# A nanobody against a thioredoxin-like fold protein

Target, a thioredoxin-like fold domain-containing protein: MKKIEVLGTGCKKCTVTAEQITTIAKELGTDVEVTKVTDPQIIMQYQVMSTPAVAVNGKLAHSGGIPDRKKIEAILKA

Starting nanobody (VHH): QVQLVESGGGLVQVGGSLRLSCVVSGSVSSLYYIGWYRQAPGKRREMVADIDSGDNPEYAGSVKGRFTISRDNAKKTSYLQMNNVKPEDTGVYYCRLLQFGDYWGQGTQVTVSS

Modelled complex:
């Protein structure tokens, strides 16, 4: 099971990102736990310059906005 | 590529009604989040109404009870019904889609006249 963290301050972009990752994981049959992380201290530890960002098992995989479908698929297959 | 095209803007009298449309084209199967924003001269762009993936609308206080957002996923279209319009409703109206990205339309002008 992959632990997916969507990093951001709880904005609508972050909510959409979490929903879309959950949807694509279901389509691909990937077992995931998706959590939205809004704590600024935790977000800063990933050294993220812009949100939403996505971490997989504690390691940053994407930053700089809502990932496109191909990026989500790549994140899930890694 | 995702593109958003607004239409239906124009001149409307105080107390009148106008319906704006936003047609989304490109590789999308349904609308996740779609919103309407507006910008008056000298002001920052503000949210007017949006509708989330669960079909839950939300409205700015200044338009609540007068404006209604809806969407038709089969037509990939969102509507903003503007009733009982006021002079402060004048501005450029933009639609916004959050779905595998953050997309904006070009805007449509609404002018409320007496």
């Amino acid at each position: 099971m992959k632990k997916i963290e969507v990093l951001g301050t709880g904005c609508k972009k972050c909510t959409v990102t979490a929903e879309q990752i959950t949807t694509i994981a279901k389509e691909l049959g990937t077992d995931v736990e998706v959590t939205k992380v809004t704590d600024p201290q935790i977000i800063m530890q990933y050294q993220v310059m812009s949100t939403p960002a996505v971490a997989v098992n504690g390691k940053l995989a994407h930053s700089g906005g809502i990932p496109d479908r191909k990026k989500i698929e790549a994140i899930l297959k890694a | 590529q995702v593109q958003l095209v607004e239409s239906g803007g124009g001149l409307v009298q105080v107390g009148g009604s106008l319906r704006l449309s936003c047609v989304v084209s490109g590789s999308v199967s349904s609308l996740y989040y779609i919103g309407w924003y507006r910008q008056a001269p000298g002001k920052r762009r503000e949210m007017v109404a949006d509708i989330d993936s669960g079909d839950n609308p939300e409205y700015a206080g200044s338009v609540k009870g007068r404006f209604t957002i809806s969407r038709d996923n089969a037509k990939k279209t969102s509507y903003l019904q503007m009733n009982n319009v006021k002079p402060e409703d004048t501005g450029v109206y933009y639609c916004r889609l959050l779905q595998f990205g953050d997309y904006w339309g070009q805007g449509t002008q609404v002018t409320v006249s007496s």

The site comprised target residues K12, K13, V16, E19, Q20, T23, I24, R69 and I72 in helices, and I66, P67 and D68 in a loop. Numbering is sequential along each chain rather than by an antibody scheme. All structures and outcomes here were computed, not measured in an assay. Each round was compared with the baseline, the best design up to that point.

## The CDR3 tip and its neighbours

Round 1 made F100Y in CDR3. The binder's F100 lay against target Q20, I24, D68, R69 and I72, with a backbone hydrogen bond to Q20. Predicted binding stayed put, and the starting design remained the baseline. Tyrosine kept all those contacts, suggesting that the ring mattered more than the hydroxyl. Binder Y32 also gained a hydrogen bond to target T23.

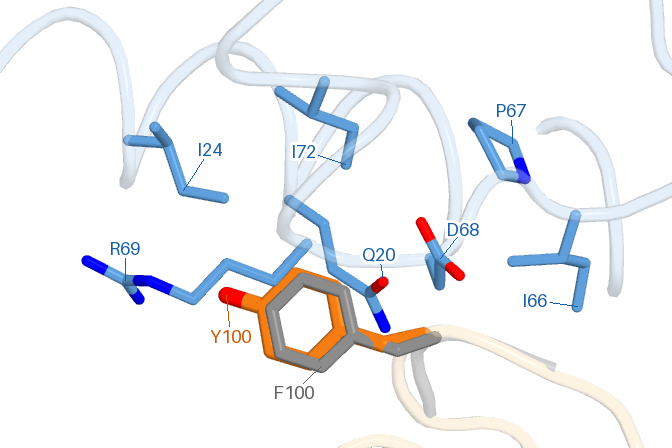
F100Y beside target Q20, I24, D68, R69 and I72, with the old side chain gray, the new one orange and target residues blue. Only one of the repeated predictions is pictured each time, with dashes for its possible hydrogen bonds; only those that persist from model to model count as bonds in the text.

Round 2 combined S53R/R96L/L98I. In CDR2, S53 had hydrogen-bonded to target E19; in CDR3, R96 had sat near the like-charged K13, and L98 against K12, K13, V16 and I66. The set lowered predicted affinity and was dropped. R53 bonded to T23 instead, L96 made no lasting contact, and I98 lost K12. Any relief of charge repulsion was apparently outweighed, though no single substitution could be blamed.

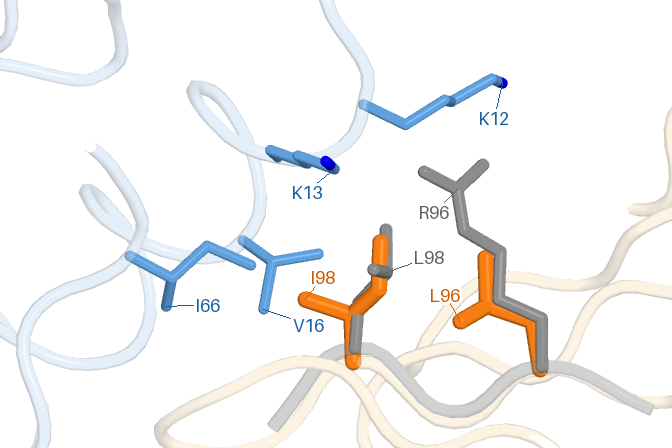
L98I and R96L with target K12, K13, V16 and I66.

Round 3 tried Y32T/Y33G/G101S. The CDR1 tyrosines Y32 and Y33 had touched target Q20 and K12 respectively, while G101 in CDR3 grazed I66. The variant was predicted to bind far more loosely, and could not be placed reliably on the target. Removing two rings may have stripped away too much packing surface, although serine could also have disturbed CDR3.

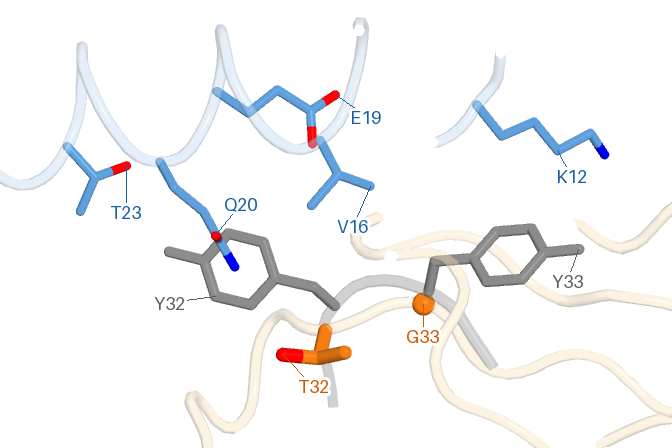
Y32T and Y33G laid onto the earlier pose, with target K12, V16, E19, Q20 and T23.

## CDR3 along K13 and I66

Round 4 made D102T, replacing the CDR3 aspartate that formed a salt bridge with target K13. Computed binding went down. Threonine still touched K13 but could not pair with its charge, the likely cost. Binder R96 no longer sat near K13, and Y32 and Y33 gained contacts with target E19 and V16 respectively, without making up the loss.

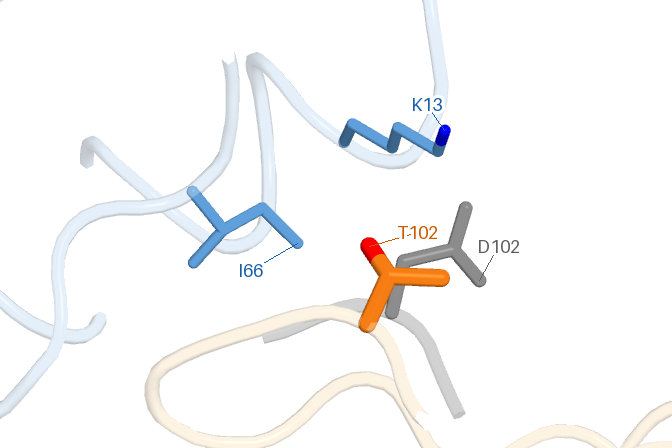
D102T with target K13 and I66.

Round 5 tested G101P, at the glycine that brushed target I66. It cut predicted affinity sharply, leaving no dependable binding mode. Glycine permits backbone angles that proline cannot reach, so the loop probably needed that freedom, or simply had no room for a side chain.

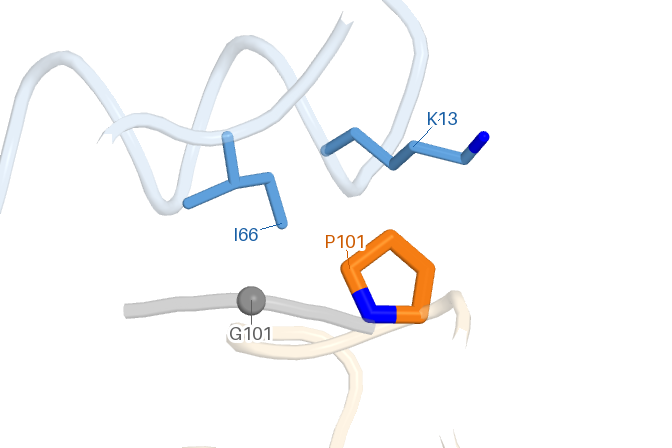
G101P laid onto the earlier pose, with target K13 and I66.

Round 6 introduced R96Y/Q99W/G101W in CDR3. R96 had been near target K13, while Q99 and G101 had only skimmed Q20 and I66. Modelled binding was far weaker, and the docking became uncertain. Three new aromatic side chains may have overcrowded the loop. The result fitted a need for glycine at 101 without isolating it.

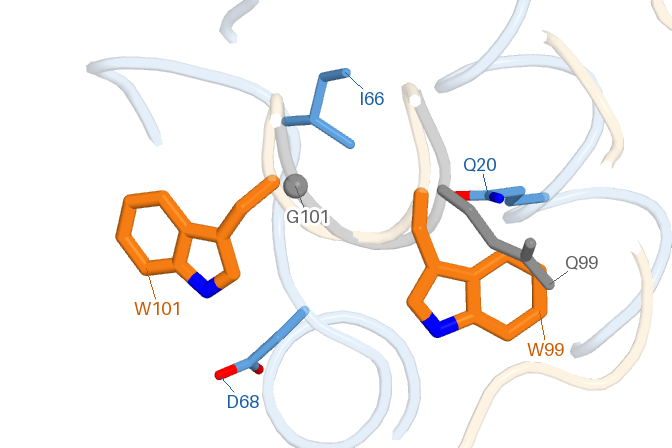
G101W and Q99W laid onto the earlier pose, with target Q20, I66 and D68.

## Around K12, V16 and Q20

Round 7 combined D50K/L98R/Q99N. D50 in CDR2 had formed a salt bridge with target K12, L98 had covered K12, K13, V16 and I66, and Q99 had grazed Q20. Predicted binding fell steeply, with no credible arrangement of the complex. The set swapped an acid and a hydrophobic residue for two positive charges facing the target's lysines, so repulsion was a plausible cause.

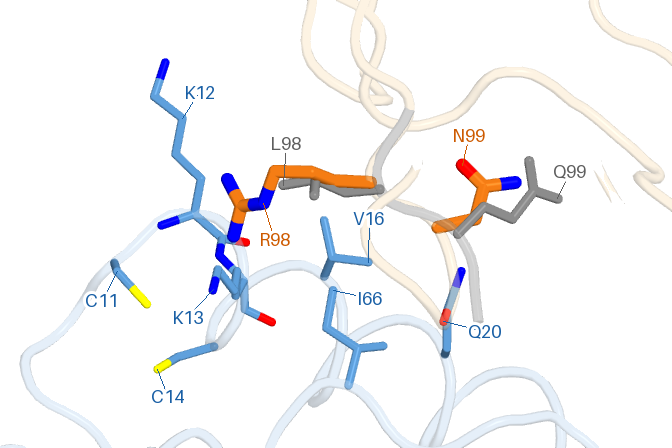
L98R and Q99N laid onto the earlier pose, with target K12, K13, V16, Q20 and I66.

Round 8 made Y32L, at the CDR1 tyrosine resting on target Q20. It left expected affinity about the same and was not kept. Leucine touched both V16 and Q20, suggesting that a sizeable aliphatic side chain could stand in for the ring.

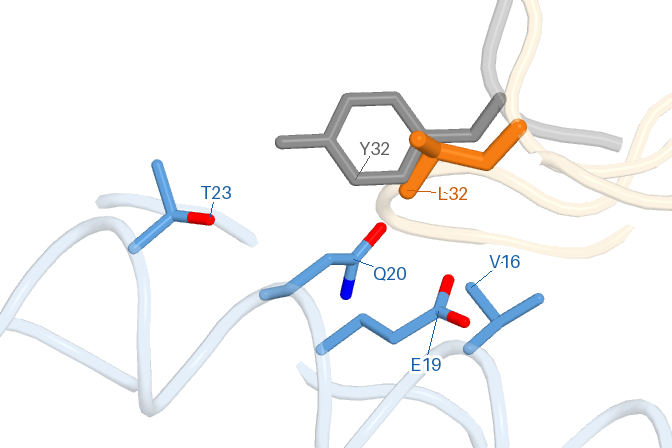
Y32L with target V16, E19, Q20 and T23.

Round 9 tested R96G, removing the binder's positive charge near target K13. The variant was predicted to bind much more loosely and had no well-defined position. The contacts did not explain this. Arginine may have supported the shape of CDR3, which glycine would leave too flexible.

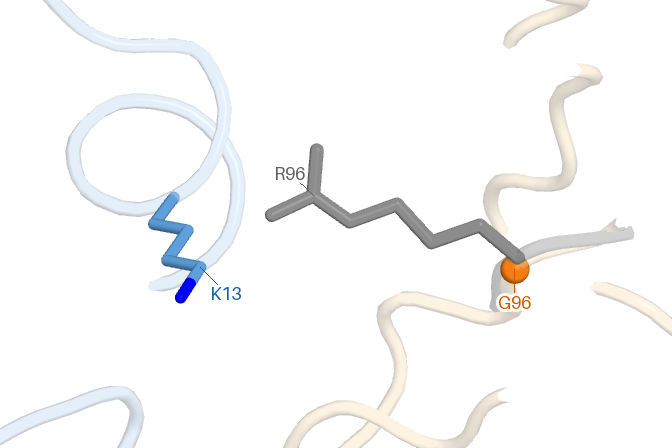
R96G with target K13.

## The I24, R69 and I72 patch

Round 10 made F100M, replacing the ring that met target Q20, I24, D68, R69 and I72. Predicted binding declined. Methionine retained the backbone hydrogen bond and reached I24, D68 and R69, but lost the packing against Q20 and I72. A narrow, flexible chain seemed to fill this patch less well than a flat ring.

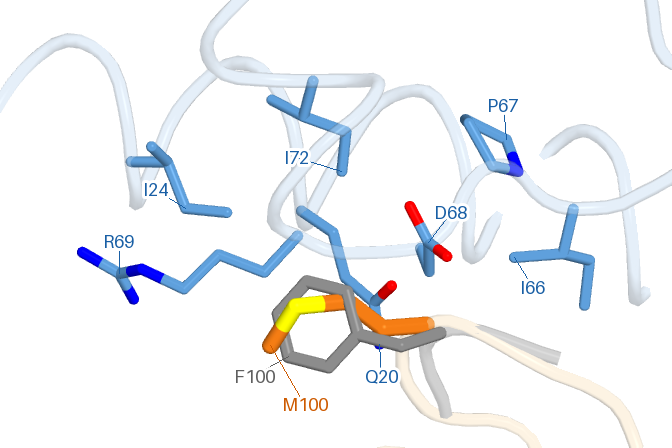
F100M with target Q20, I24, D68, R69 and I72.

Round 11 tried Y33D/F100I/D102E. Y33 had leaned on target K12, F100 had filled the patch, and D102 had paired with K13. The combination greatly lowered computed affinity, and no trustworthy complex emerged. Losing two aromatic rings was a likely contributor, but the effect of lengthening the acid at 102 could not be separated out.

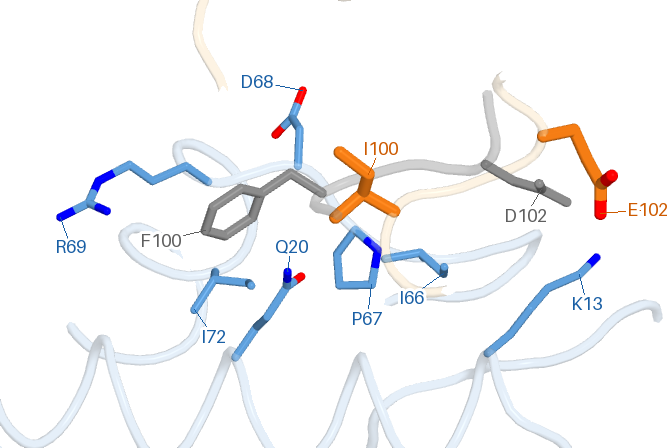
F100I and D102E laid onto the earlier pose, with target K13, Q20, D68, R69 and I72.

## The helix face from K12 to Q20

Round 12 made S53N, at the CDR2 serine hydrogen-bonded to target E19. The variant was expected to bind much like the baseline, still the starting design. Asparagine made only glancing contact with E19, so the original bond probably contributed little.

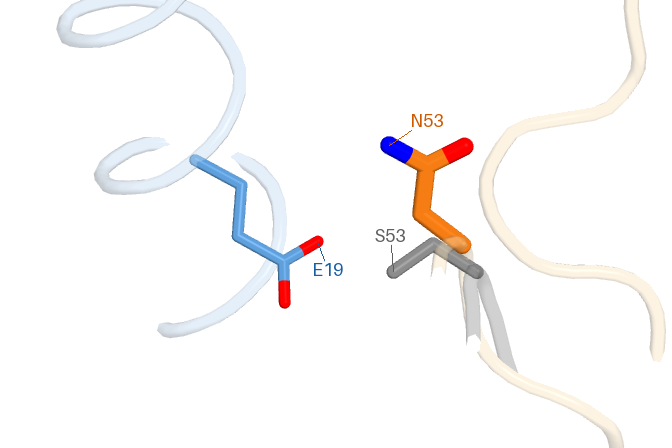
S53N with target E19.

Round 13 tested Q99Y, at the CDR3 glutamine that just reached target Q20. Predicted binding rose substantially, and this variant became the baseline. Tyrosine also touched Q20 only lightly, so direct contacts did not account for the gain. The ring may have steadied the loop between binder L98 and F100.

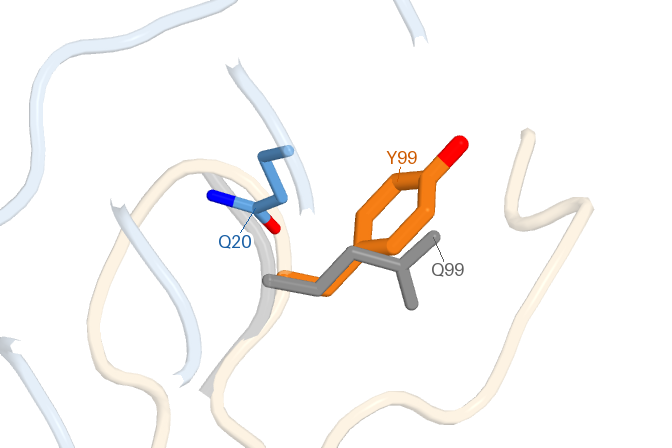
Q99Y with target Q20.

Round 14 repeated F100Y, now alongside Y99, with the old ring still against target Q20, I24, D68, R69 and I72. It kept modelled affinity essentially unchanged and was not adopted. The packing and backbone hydrogen bond were preserved, again suggesting that the two rings were interchangeable.

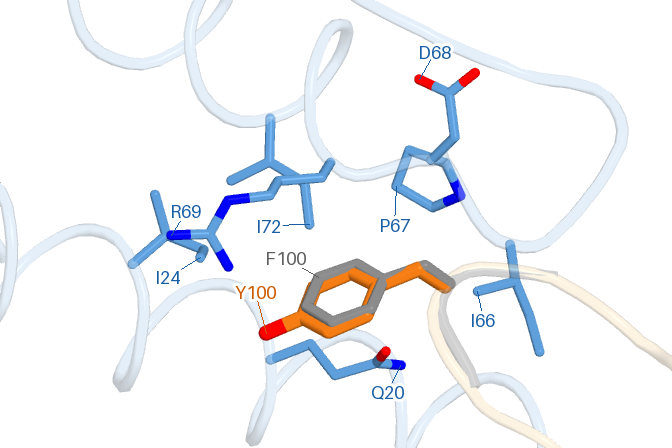
F100Y with target Q20, I24, D68, R69 and I72.

Round 15 made Y33E, at the CDR1 tyrosine lying against target K12. The variant was predicted to bind far more loosely. Glutamate kept that contact and added a salt bridge, and binder L31 reached T23. However, binder Y32 lost the contacts it had in this baseline with V16, E19 and Q20. The ring at 33 probably helped seat CDR1, while a lysine already paired with binder D50 and E58 had little to gain from another acid.

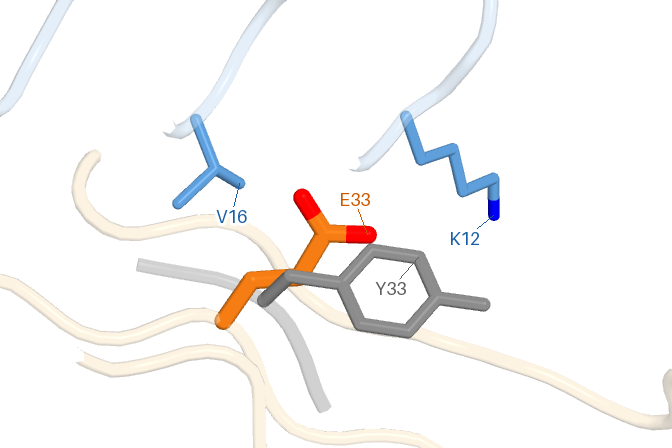
Y33E with target K12 and V16.

## Position 100 and the surrounding loops

Round 16 combined S30T/D55G/F100Y. Neither S30 in CDR1 nor D55 in CDR2 had held a steady contact, while F100 occupied its usual patch beside target I24 and I72. Computed binding went up, and all three joined Q99Y in the baseline. T30 and G55 stayed clear of the target, and Y100 kept the old contacts. Binder Y32 gained a hydrogen bond to T23, but that had also appeared in round 1 without benefit. Since F100Y alone was neutral, the gain probably involved T30, G55 or both, perhaps through loop shape.

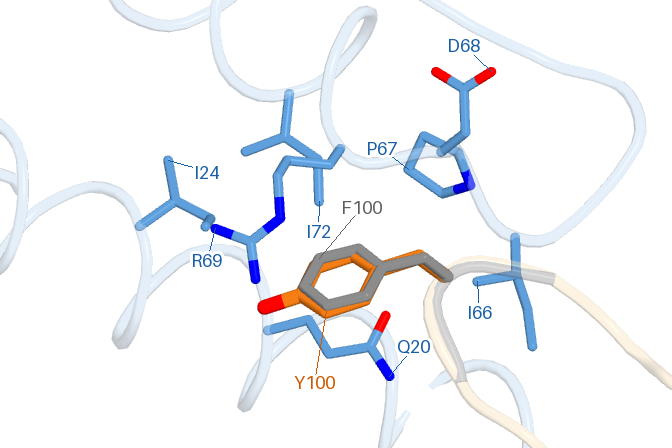
F100Y with target Q20, I24, D68, R69 and I72.

Round 17 tried Y32K/D50E/Y100H. Y32 had touched target V16, E19 and Q20 and hydrogen-bonded to T23, D50 had paired with K12, and Y100 had covered the I24 patch. The set sharply reduced predicted affinity and left the binder's placement unresolved. A charge beside V16, a longer acid at K12 and a smaller, more polar ring could each have contributed.

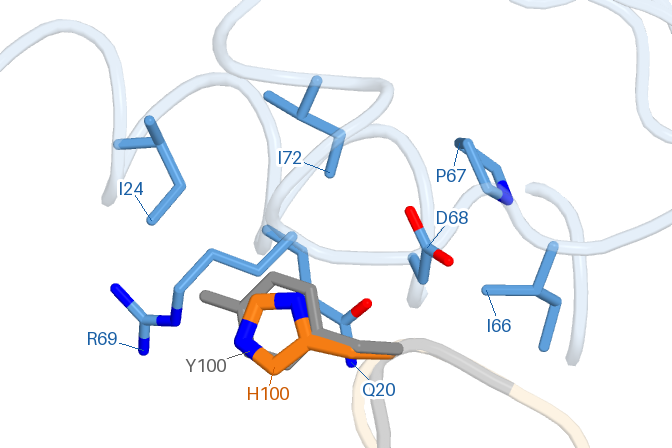
Y100H laid onto the earlier pose, with target Q20, I24, D68, R69 and I72.

Round 18 made Y100D, replacing the ring against target Q20, I24, D68, R69 and I72. Modelled binding was much weaker. Aspartate touched only D68, lost the backbone hydrogen bond and formed no salt bridge with R69. The binder shifted: its L31 and Y33 found new contacts while Y32 came off V16, E19 and Q20. A short acid apparently could not anchor a partly hydrophobic patch that already held a negative charge.

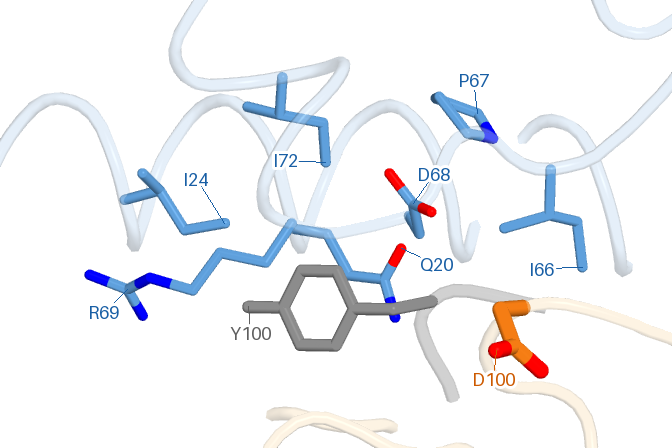
Y100D with target Q20, I24, D68, R69 and I72.

## What the target wants

The best design came from round 16 and carried S30T/D55G/Q99Y/F100Y. It had a confidently modelled interface and was predicted to bind far better than the start.

Final nanobody: QVQLVESGGGLVQVGGSLRLSCVVSGSVSTLYYIGWYRQAPGKRREMVADIDSGGNPEYAGSVKGRFTISRDNAKKTSYLQMNNVKPEDTGVYYCRLLYYGDYWGQGTQVTVSS

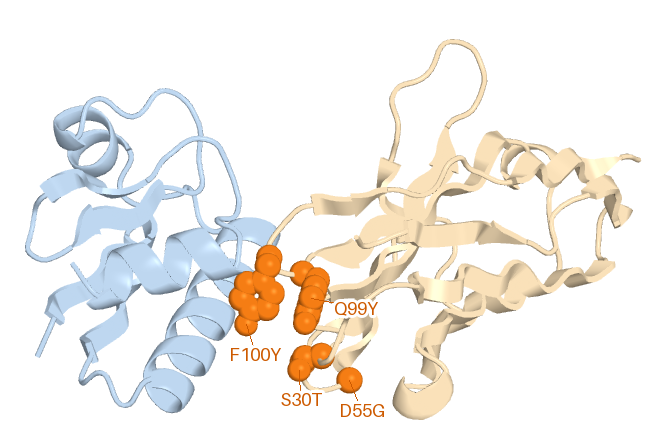
The final complex, with the target pale blue, the binder pale orange and side chains that differ from the start as orange spheres.

The predictions favored phenylalanine or tyrosine at binder position 100, covering target Q20, I24, D68, R69 and I72. They also favored Y33 against K12 and a sizeable tyrosine or leucine at 32 along the helix. Tyrosine at 99 gave the largest gain despite little direct contact, and T30 and G55 were supported only as part of a set.

At the target's lysines, the predictions favored an acid at binder position 102 facing K13. The best design also retained D50 and E58 against K12, and L98 across both lysines, V16 and I66, though none of these was tested alone. Position 53 accepted serine or asparagine.

The predictions argued against methionine or aspartate at 100, proline in place of G101, and probably extra positive charge facing the lysines. Two seemingly sensible charge fixes were also strongly disfavored: trading the ring of Y33 for a salt bridge, and cutting R96 back to glycine.